A nanobody against a DUF2226 protein from Stygiolobus

A phenylalanine on a helix was the landmark of this site, with other hydrophobic side chains around it, charged residues at the edges and a strand alongside. It belonged to the target, a DUF2226 domain-containing protein from Stygiolobus, or possibly one domain of it. Every structure and effect described here was computed, with designs judged on their predicted interfaces and nothing measured.

The target sequence was: MVELKNDERIFRFVMKFIELREKLGDNLIKVTLEENKNEIVVYVRDKVDFTIDSVKFKSIKEELKEKLTQINGVRKVIFEENKVKVFVDKIYPELFETVSVTVYEIGKEFGEEIEWEIEEIT

The starting nanobody was: EVQLVESGGGLVQPGGSLRLSCAASGRTSDILLMGWFRQAPGKGRELVASILVSSGRKYYPDSVEGRFTISRDNAKRMVYLQMNSLRAEDTAVYYCAAFGLGGNGILYVYWGQGTQVTVSS

Folding the sequences together gives this model.
């Protein structure tokens, strides 16, 4: 049994990274290697409609939509370029804080500063 | 931050040779692989040679195998591309690239400004 050399793994990761940059263009935010899982995690703006073996995709817009819509009192989430609008029943301190922390934590994970607004639906 | 500066491009006749140089500066400790890419007008960037920093192991696509040689001088922080038996199809802007893996697990690439190679009879 022949174990793959460390050199071969490095070359394969770099070549896959190049492929991802070309395929994704401006949709690509960053590419990370999770060594414990031998898994590449690709951070993108919009979800992709394809899969690649040993590659996990995370979309900033999908995570924002999923996490923000789970907050009690949030009714709608709209994306405008790099700004997210969060529509709520009423703005009060605890709701504002929960939305703010949620946006901040996702931005930190992706390495992005997220512009956002909160607005009441009347 | 890593900065790369290419030199050595120019005009050459088919069958001729050129040697490209790439001077690396800045924080190079995280660099895993250095390589040469080329881009013809209207096309994507194509790898033409790479060298692994740790072992010096080299890789070439079939299109340049046997004609191009990458080498590295660690003491001078230089990477070279020797191009022999040049063909019209080799006409492109040639870029030096450095690929790194940071302690946070993020893959990075740094590019030079490019140097023009023109093979014309």
């Amino acid at each position: 049994m022949v174990e793959l050399k460390n050199d071969e793994r490095i070359f394969r990761f770099v070549m896959k990274f190049i492929e991802l940059r070309e395929k994704l263009g401006d949709n690509l935010i960053k590419v990370t290697l999770e060594e414990n899982k031998n898994e590449i995690v690709v951070y993108v703006r919009d979800k992709v409609d394809f899969t690649i073996d040993s590659v996990k995709f995370k979309s900033i817009k999908e995570e924002l939509k999923e996490k923000l819509t789970q907050i009690n009192g949030v009714r709608k989430v709209i994306f405008e370029e790099n700004k997210v609008k969060v529509f709520v029943d009423k703005i009060y301190p605890e709701l504002f804080e929960t939305v703010s922390v949620t946006v901040y934590e996702i931005g930190k994970e992706f390495g992005e500063e997220i512009e956002w607004e909160i607005e009441e639906i009347t | 931050e890593v900065q790369l500066v290419e030199s050595g491009g120019g005009l050459v006749q088919p069958g001729g040779s050129l040697r490209l140089s790439c001077a690396a500066s800045g924080r190079t400790s995280d660099i895993l692989l250095m390589g040469w890419f080329r881009q013809a007008p209207g096309k994507g960037r194509e790898l033409v040679a790479s060298i692994l920093v740790s072992s010096g192991r080299k890789y070439y696509p079939d299109s340049v195998e046997g004609r191009f040689t990458i080498s590295r001088d660690n003491a001078k922080r230089m990477v070279y591309l020797q191009m022999n038996s040049l063909r019209a199809e080799d006409t492109a802007v040639y870029y030096c690239a450095a690929f790194g893996l940071g302690g946070n697990g993020i893959l990075y690439v740094y590019w030079g400004q490019g140097t023009q190679v023109t093979v014309s009879s």

Numbering ran sequentially along each chain, without an antibody scheme. A script chose the substitutions, always in the binder and always on the current lead.

The first step was p.Ser55Glu/p.Leu107Tyr/p.Tyr108Ile. In CDR2, Ser55 had hydrogen-bonded to target Asp7. In CDR3, Leu107 had rested against target Phe17 and Val31, bonding backbone to backbone with the latter, while Tyr108 grazed Phe17. The variant ranked far lower, with no reliable binding arrangement. Glutamate may have repelled Asp7, or tyrosine crowded the space leucine had filled.

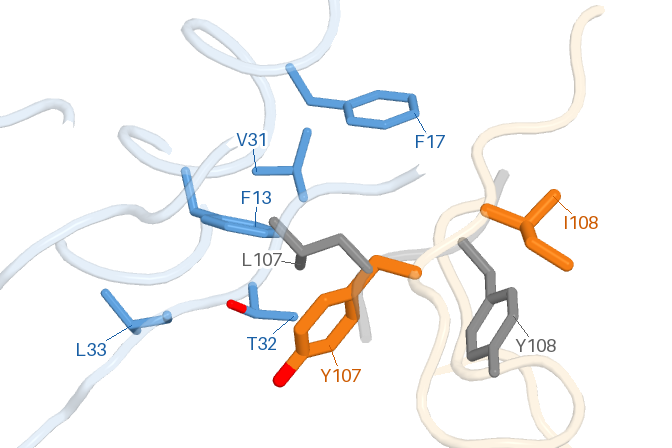
Binder p.Leu107Tyr/p.Tyr108Ile near target Phe13, Phe17 and Val31, with old side chains gray, new ones orange and target residues blue. The close-ups each come from a single predicted structure, whose polar contacts are dashed; the discussion ignores those that don't recur across predictions.

Next, p.Leu33Ala/p.Leu107Met/p.Tyr108Gly changed the same CDR3 pair along with CDR1's Leu33, which had touched target Val14. The predicted loss was large, and the binder's placement uncertain. Alanine offered less hydrophobic surface, and methionine and glycine more flexibility, any of which might have loosened the fit.

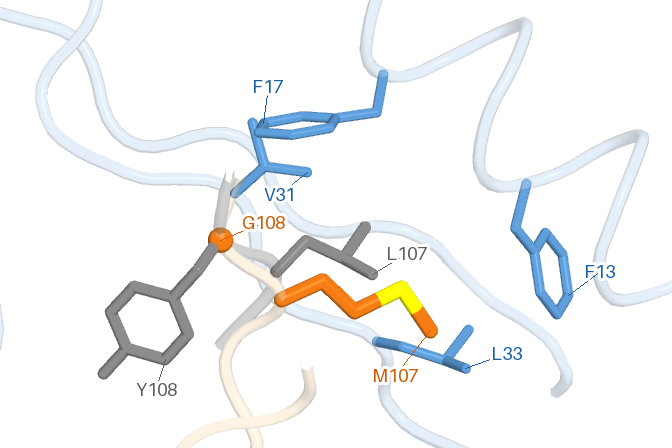
Binder p.Leu107Met/p.Tyr108Gly laid onto the earlier pose, near target Phe17 and Val31.

In p.Leu32Ile/p.Leu33Arg/p.Arg57Ile, the outgoing residues had contacted target Ile10, Val14 and Asp7, respectively. The modelled interaction got much weaker, and no trustworthy complex emerged. Plausibly, a charge suited Val14 poorly, and removing one beside the acidic Asp7 added to the cost.

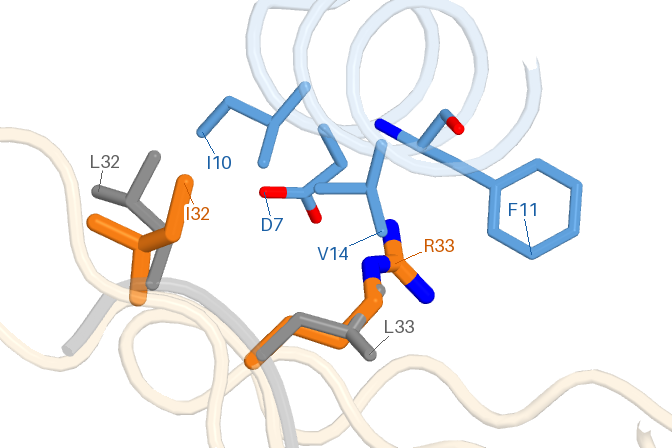
Binder p.Leu33Arg/p.Leu32Ile laid onto the earlier pose, near target Ile10 and Val14.

Then came p.Leu32Ile/p.Gly103Arg/p.Ile106Thr. Leu32 had leaned on target Ile10 and Ile106 on target Lys30, while Gly103 had no consistent partner. This design ranked higher and became the current lead. Ile32 kept its contact, Arg103 brushed target Met1 and Val2, and Thr106 lightly touched target Lys30, Val31 and Thr32. Threonine may have suited that partly polar strand, though no single substitution could be credited.

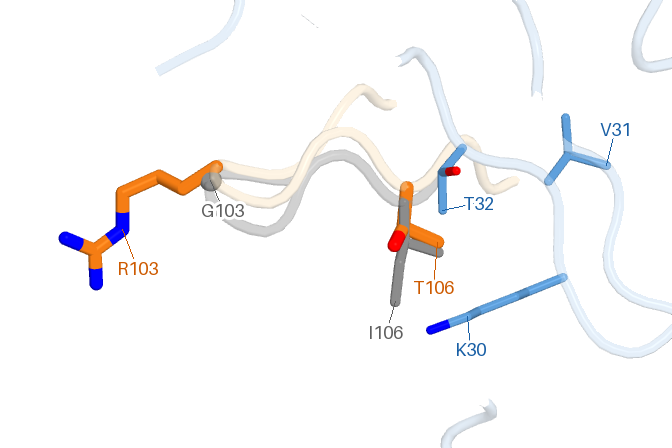
Binder p.Ile106Thr/p.Gly103Arg beside target Lys30, Val31 and Thr32.

The step p.Ser55Phe/p.Tyr59Phe/p.Leu101Asn replaced the serine bonded to target Asp7, a CDR2 tyrosine against target Phe11, and a CDR3 leucine now touching target Val2, Leu4 and Leu33. A large predicted loss followed, without a dependable structure. Phenylalanine could not supply serine's hydrogen bond, and asparagine was probably a poor partner for those hydrophobic residues.

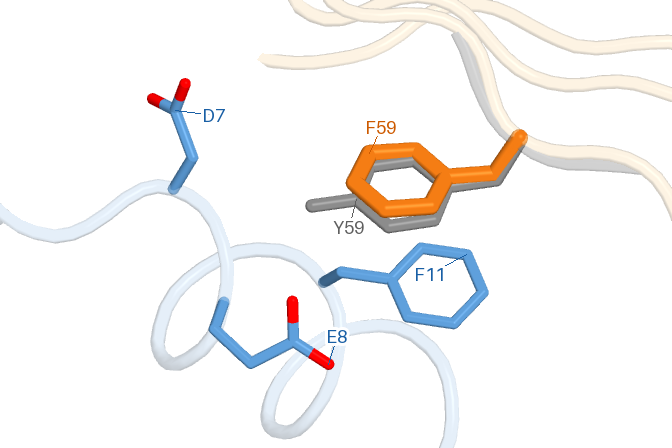
Binder p.Tyr59Phe laid onto the earlier pose, near target Glu8 and Phe11.

With p.Ser55Val/p.Phe99Gln/p.Leu101Glu, the same serine and leucine changed alongside CDR3's Phe99, which had spanned target Val14, Phe17 and Ile18. It ranked far lower, its docking unresolved. The likely trouble was reversed chemistry: polar groups facing greasy surfaces, and a greasy one facing aspartate.

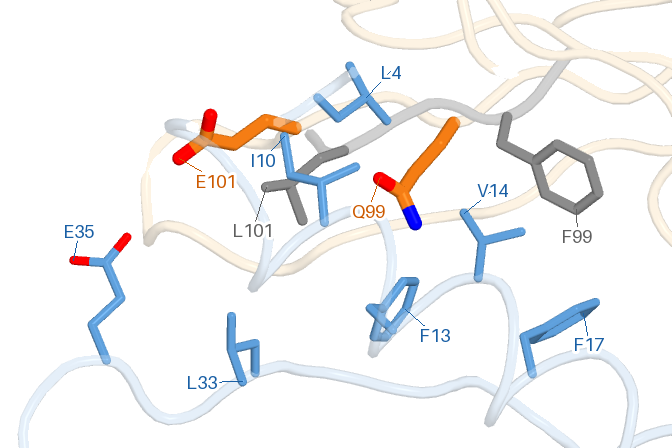
Binder p.Phe99Gln/p.Leu101Glu near target Leu4, Val14, Phe17 and Leu33.

Another step, p.Phe99Tyr/p.Gly105Pro/p.Leu107Ile, altered that phenylalanine and the two residues whose backbones bonded to the target strand, Gly105 at Leu33 and Leu107 at Val31. The modelled interaction weakened sharply, leaving no credible pose. Proline lacks an amide hydrogen and may have disrupted the pairing, so the two milder substitutions could not be judged.

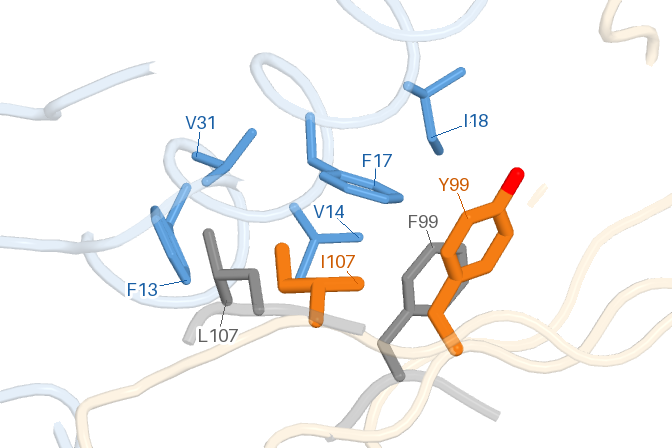
Binder p.Phe99Tyr/p.Leu107Ile near target Val14, Phe17, Ile18 and Val31.

Before p.Ile32Leu/p.Leu33Gly/p.Val109Ile, binder Ile32 had touched target Ile10, binder Leu33 had covered target Phe11 and Val14, and CDR3's Val109 had met target Phe17 and Arg21. The result was a large predicted loss and an unsettled complex. Stripping the side chain from binder position 33 perhaps left a hollow over the helix.

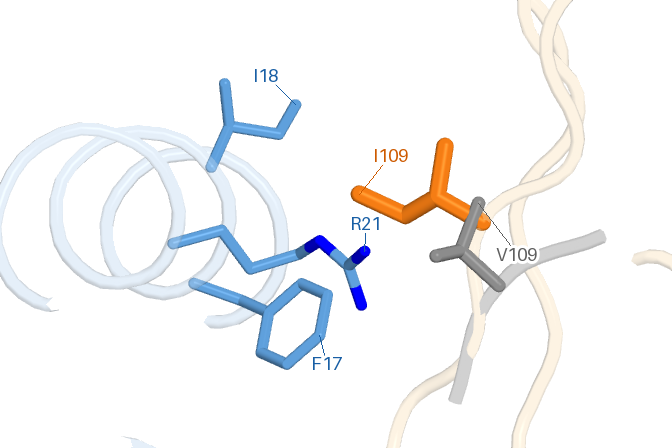
Binder p.Val109Ile beside target Phe17, Ile18 and Arg21.

The combination p.Leu52Ser/p.Ser54Pro/p.Val109Ile revisited that valine and changed CDR2, where Leu52 had lain against target Asp7 and Ile10 and Ser54 had skimmed Asp7. It ranked lower. Ser52 hydrogen-bonded to Asp7 but gave up Ile10, which Pro54 only grazed. Ile109 retained valine's partners, while binder Phe99 lost target Phe17. The new bond apparently did not repay the lost packing.

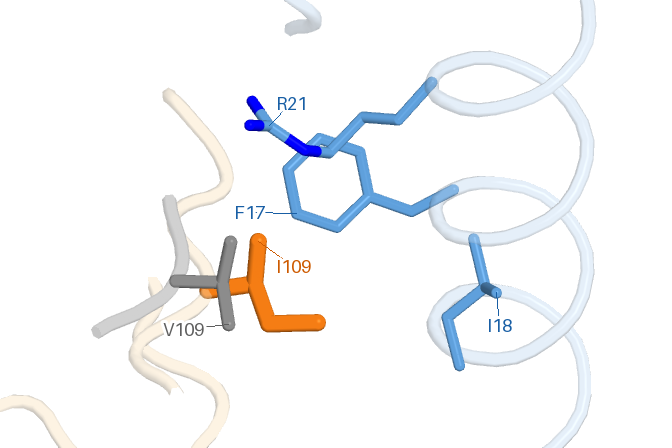
Binder p.Val109Ile with target Phe17, Ile18 and Arg21.

In p.Ser50Ile/p.Phe99Ser/p.Gly105Thr, CDR2's Ser50 had been in faint contact with target Phe11, Phe99 had covered the helix, and Gly105 had bonded to target Leu33. The modelled interaction became far weaker, with no clear docking. Losing the large aromatic ring was a likely contributor.

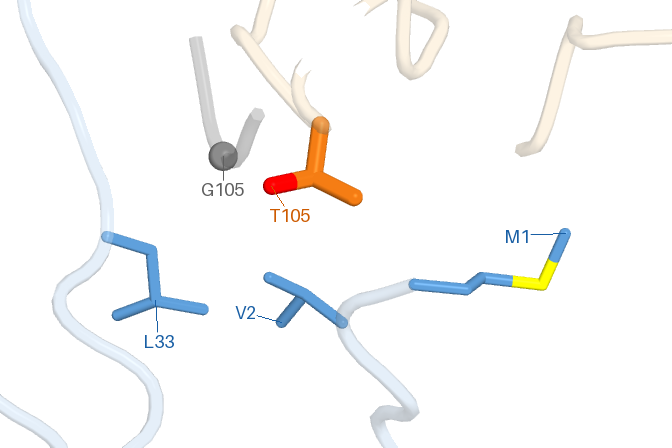
Binder p.Gly105Thr laid onto the earlier pose, near target Met1, Val2 and Leu33.

A lone substitution, p.Leu52Ile, reshaped the side chain against target Asp7 and Ile10. It brought a predicted gain and was carried forward. Isoleucine kept both partners, so the contacts did not explain the difference, though branching nearer the backbone may have improved the fit.

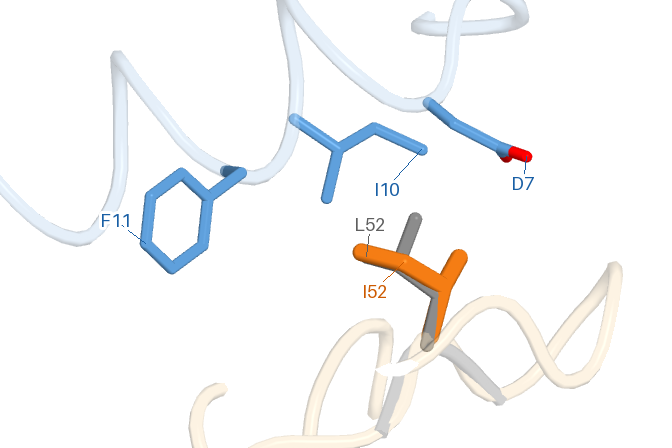
Binder p.Leu52Ile beside target Asp7, Ile10 and Phe11.

Next was p.Ile32Leu/p.Gly105Thr/p.Tyr108Ile, at residues that had respectively packed against target Ile10, bonded to target Leu33 and grazed target Phe17. The design ranked far lower. Thr105 kept the backbone bond and added another to the same residue's backbone, but Leu32 scarcely reached Ile10 and Ile108 had no lasting contact. Looser packing, or strain from replacing glycine, may have outweighed the extra bond.

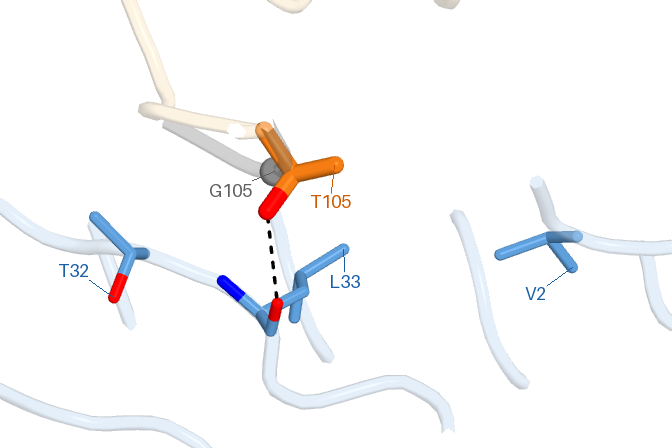
Binder p.Gly105Thr near target Val2, Thr32 and Leu33.

The step p.Leu33Tyr/p.Ser55Val/p.Tyr59Asn exchanged the leucine over target Phe11 and Val14, the serine at target Asp7, and the tyrosine against Phe11. The predicted loss was again large, and the pose unreliable. Tyrosine may have been too bulky at binder position 33, while valine could not bond like serine and asparagine offered Phe11 no ring.

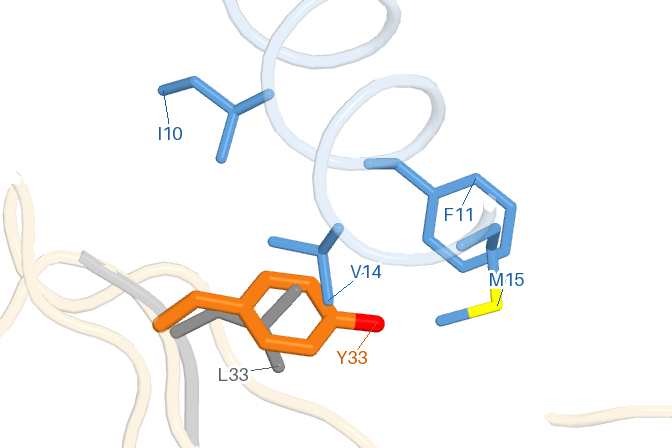
Binder p.Leu33Tyr near target Ile10, Phe11, Val14 and Met15.

In p.Gly100Pro/p.Gly102Thr/p.Tyr108Leu, neither CDR3 glycine had made steady contact, and the tyrosine had only brushed target Phe17. The modelled interaction got stronger, making this the current lead. Pro100 and Thr102 also lacked regular partners and Leu108 still just grazed Phe17, but binder Leu107 now reached target Val14. A stiffer loop might have seated that leucine better, although the substitutions were not separated.

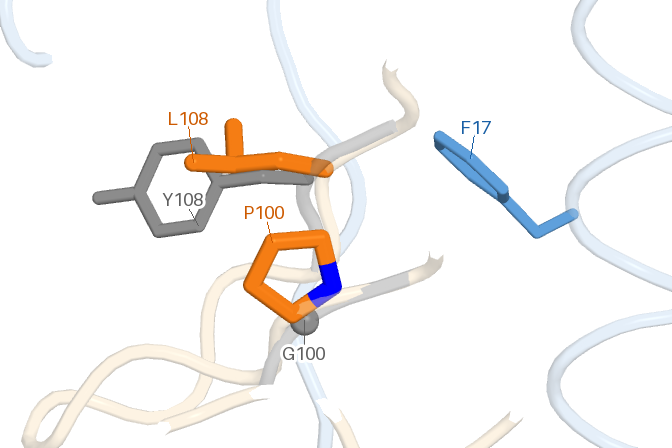
Binder p.Tyr108Leu/p.Gly100Pro with target Phe17.

Then p.Arg57Ser/p.Phe99Leu/p.Val109Met changed the arginine at target Asp7, the phenylalanine across target Val14, Phe17 and Ile18, and the valine at target Phe17 and Arg21. It ranked far lower and could not be placed with confidence. Leucine perhaps covered too little of the helix, and serine removed a positive charge near the aspartate.

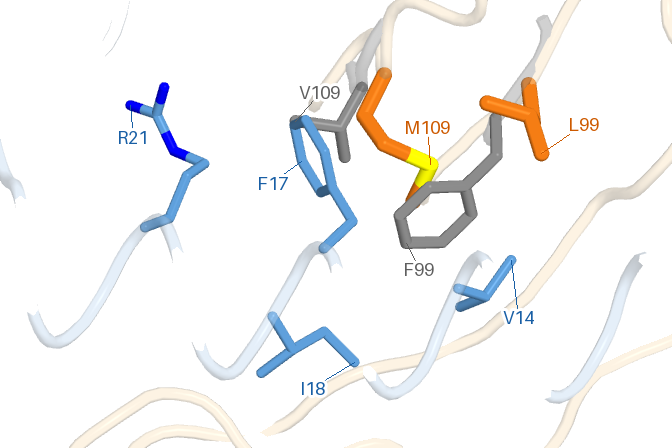
Binder p.Phe99Leu/p.Val109Met near target Val14, Phe17, Ile18 and Arg21.

In p.Ile52Thr/p.Phe99Lys/p.Leu107Pro, Ile52 had by now been touching target Asp7, Ile10 and Phe11. Phe99 had covered its usual patch, and Leu107 had met target Phe13, Val14 and Phe17 while bonding to Val31. A large predicted loss resulted, with no convincing complex. Lysine probably put charge against a hydrophobic surface, and proline may have broken the strand pairing.

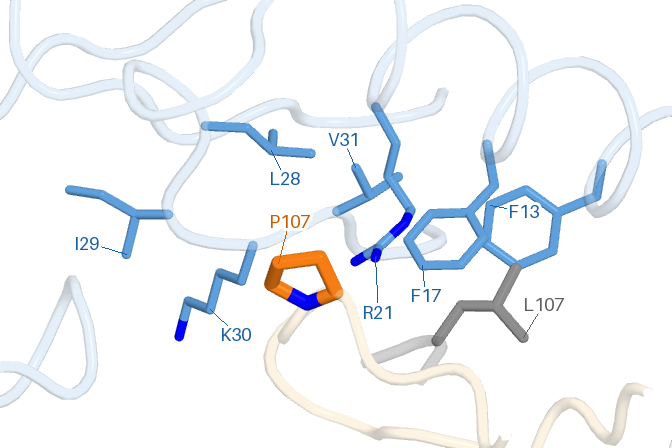
Binder p.Leu107Pro laid onto the earlier pose, near target Phe13, Phe17 and Val31.

The best design therefore carried p.Leu32Ile/p.Leu52Ile/p.Gly100Pro/p.Gly102Thr/p.Gly103Arg/p.Ile106Thr/p.Tyr108Leu. It ranked far higher than the start and had a confidently predicted interface.

Its sequence was: EVQLVESGGGLVQPGGSLRLSCAASGRTSDIILMGWFRQAPGKGRELVASIIVSSGRKYYPDSVEGRFTISRDNAKRMVYLQMNSLRAEDTAVYYCAAFPLTRNGTLLVYWGQGTQVTVSS

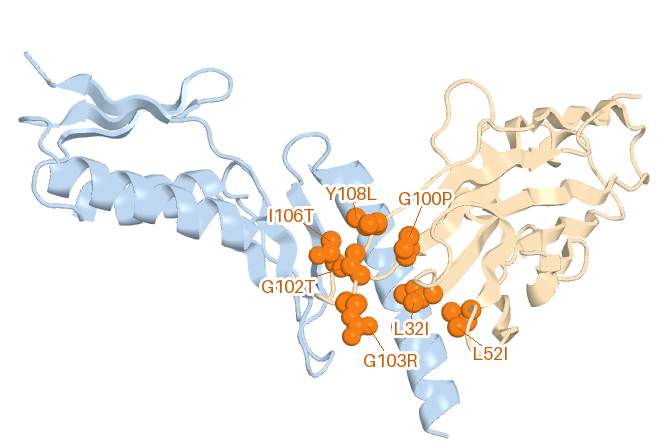
The final complex, with the target pale blue, the binder pale orange and side chains differing from the start as orange spheres.

The predictions favored close hydrophobic cover of the target helix. Binder Phe99, Leu107 and Val109 surrounded target Phe17, binder Leu33 and Tyr59 met target Phe11, and isoleucines at binder positions 32 and 52 lay against target Ile10. Framework Phe37 and Leu47 extended the cover to target Ile18 and Met15, though neither was varied.

At the edges, the favored designs kept a small hydrogen-bonding Ser55 and a positive Arg57 by target Asp7, while the backbones of binder Gly105 and Leu107 paired with the target strand. Gains came with modest reshaping and with substitutions at lightly engaged CDR3 positions. Since most substitutions came in groups, the cautions were inferences, but the predictions favored avoiding charge, shrinkage or added bulk among the central hydrophobic contacts, proline at the strand-pairing positions, and extra hydrogen bonds bought at the expense of packing.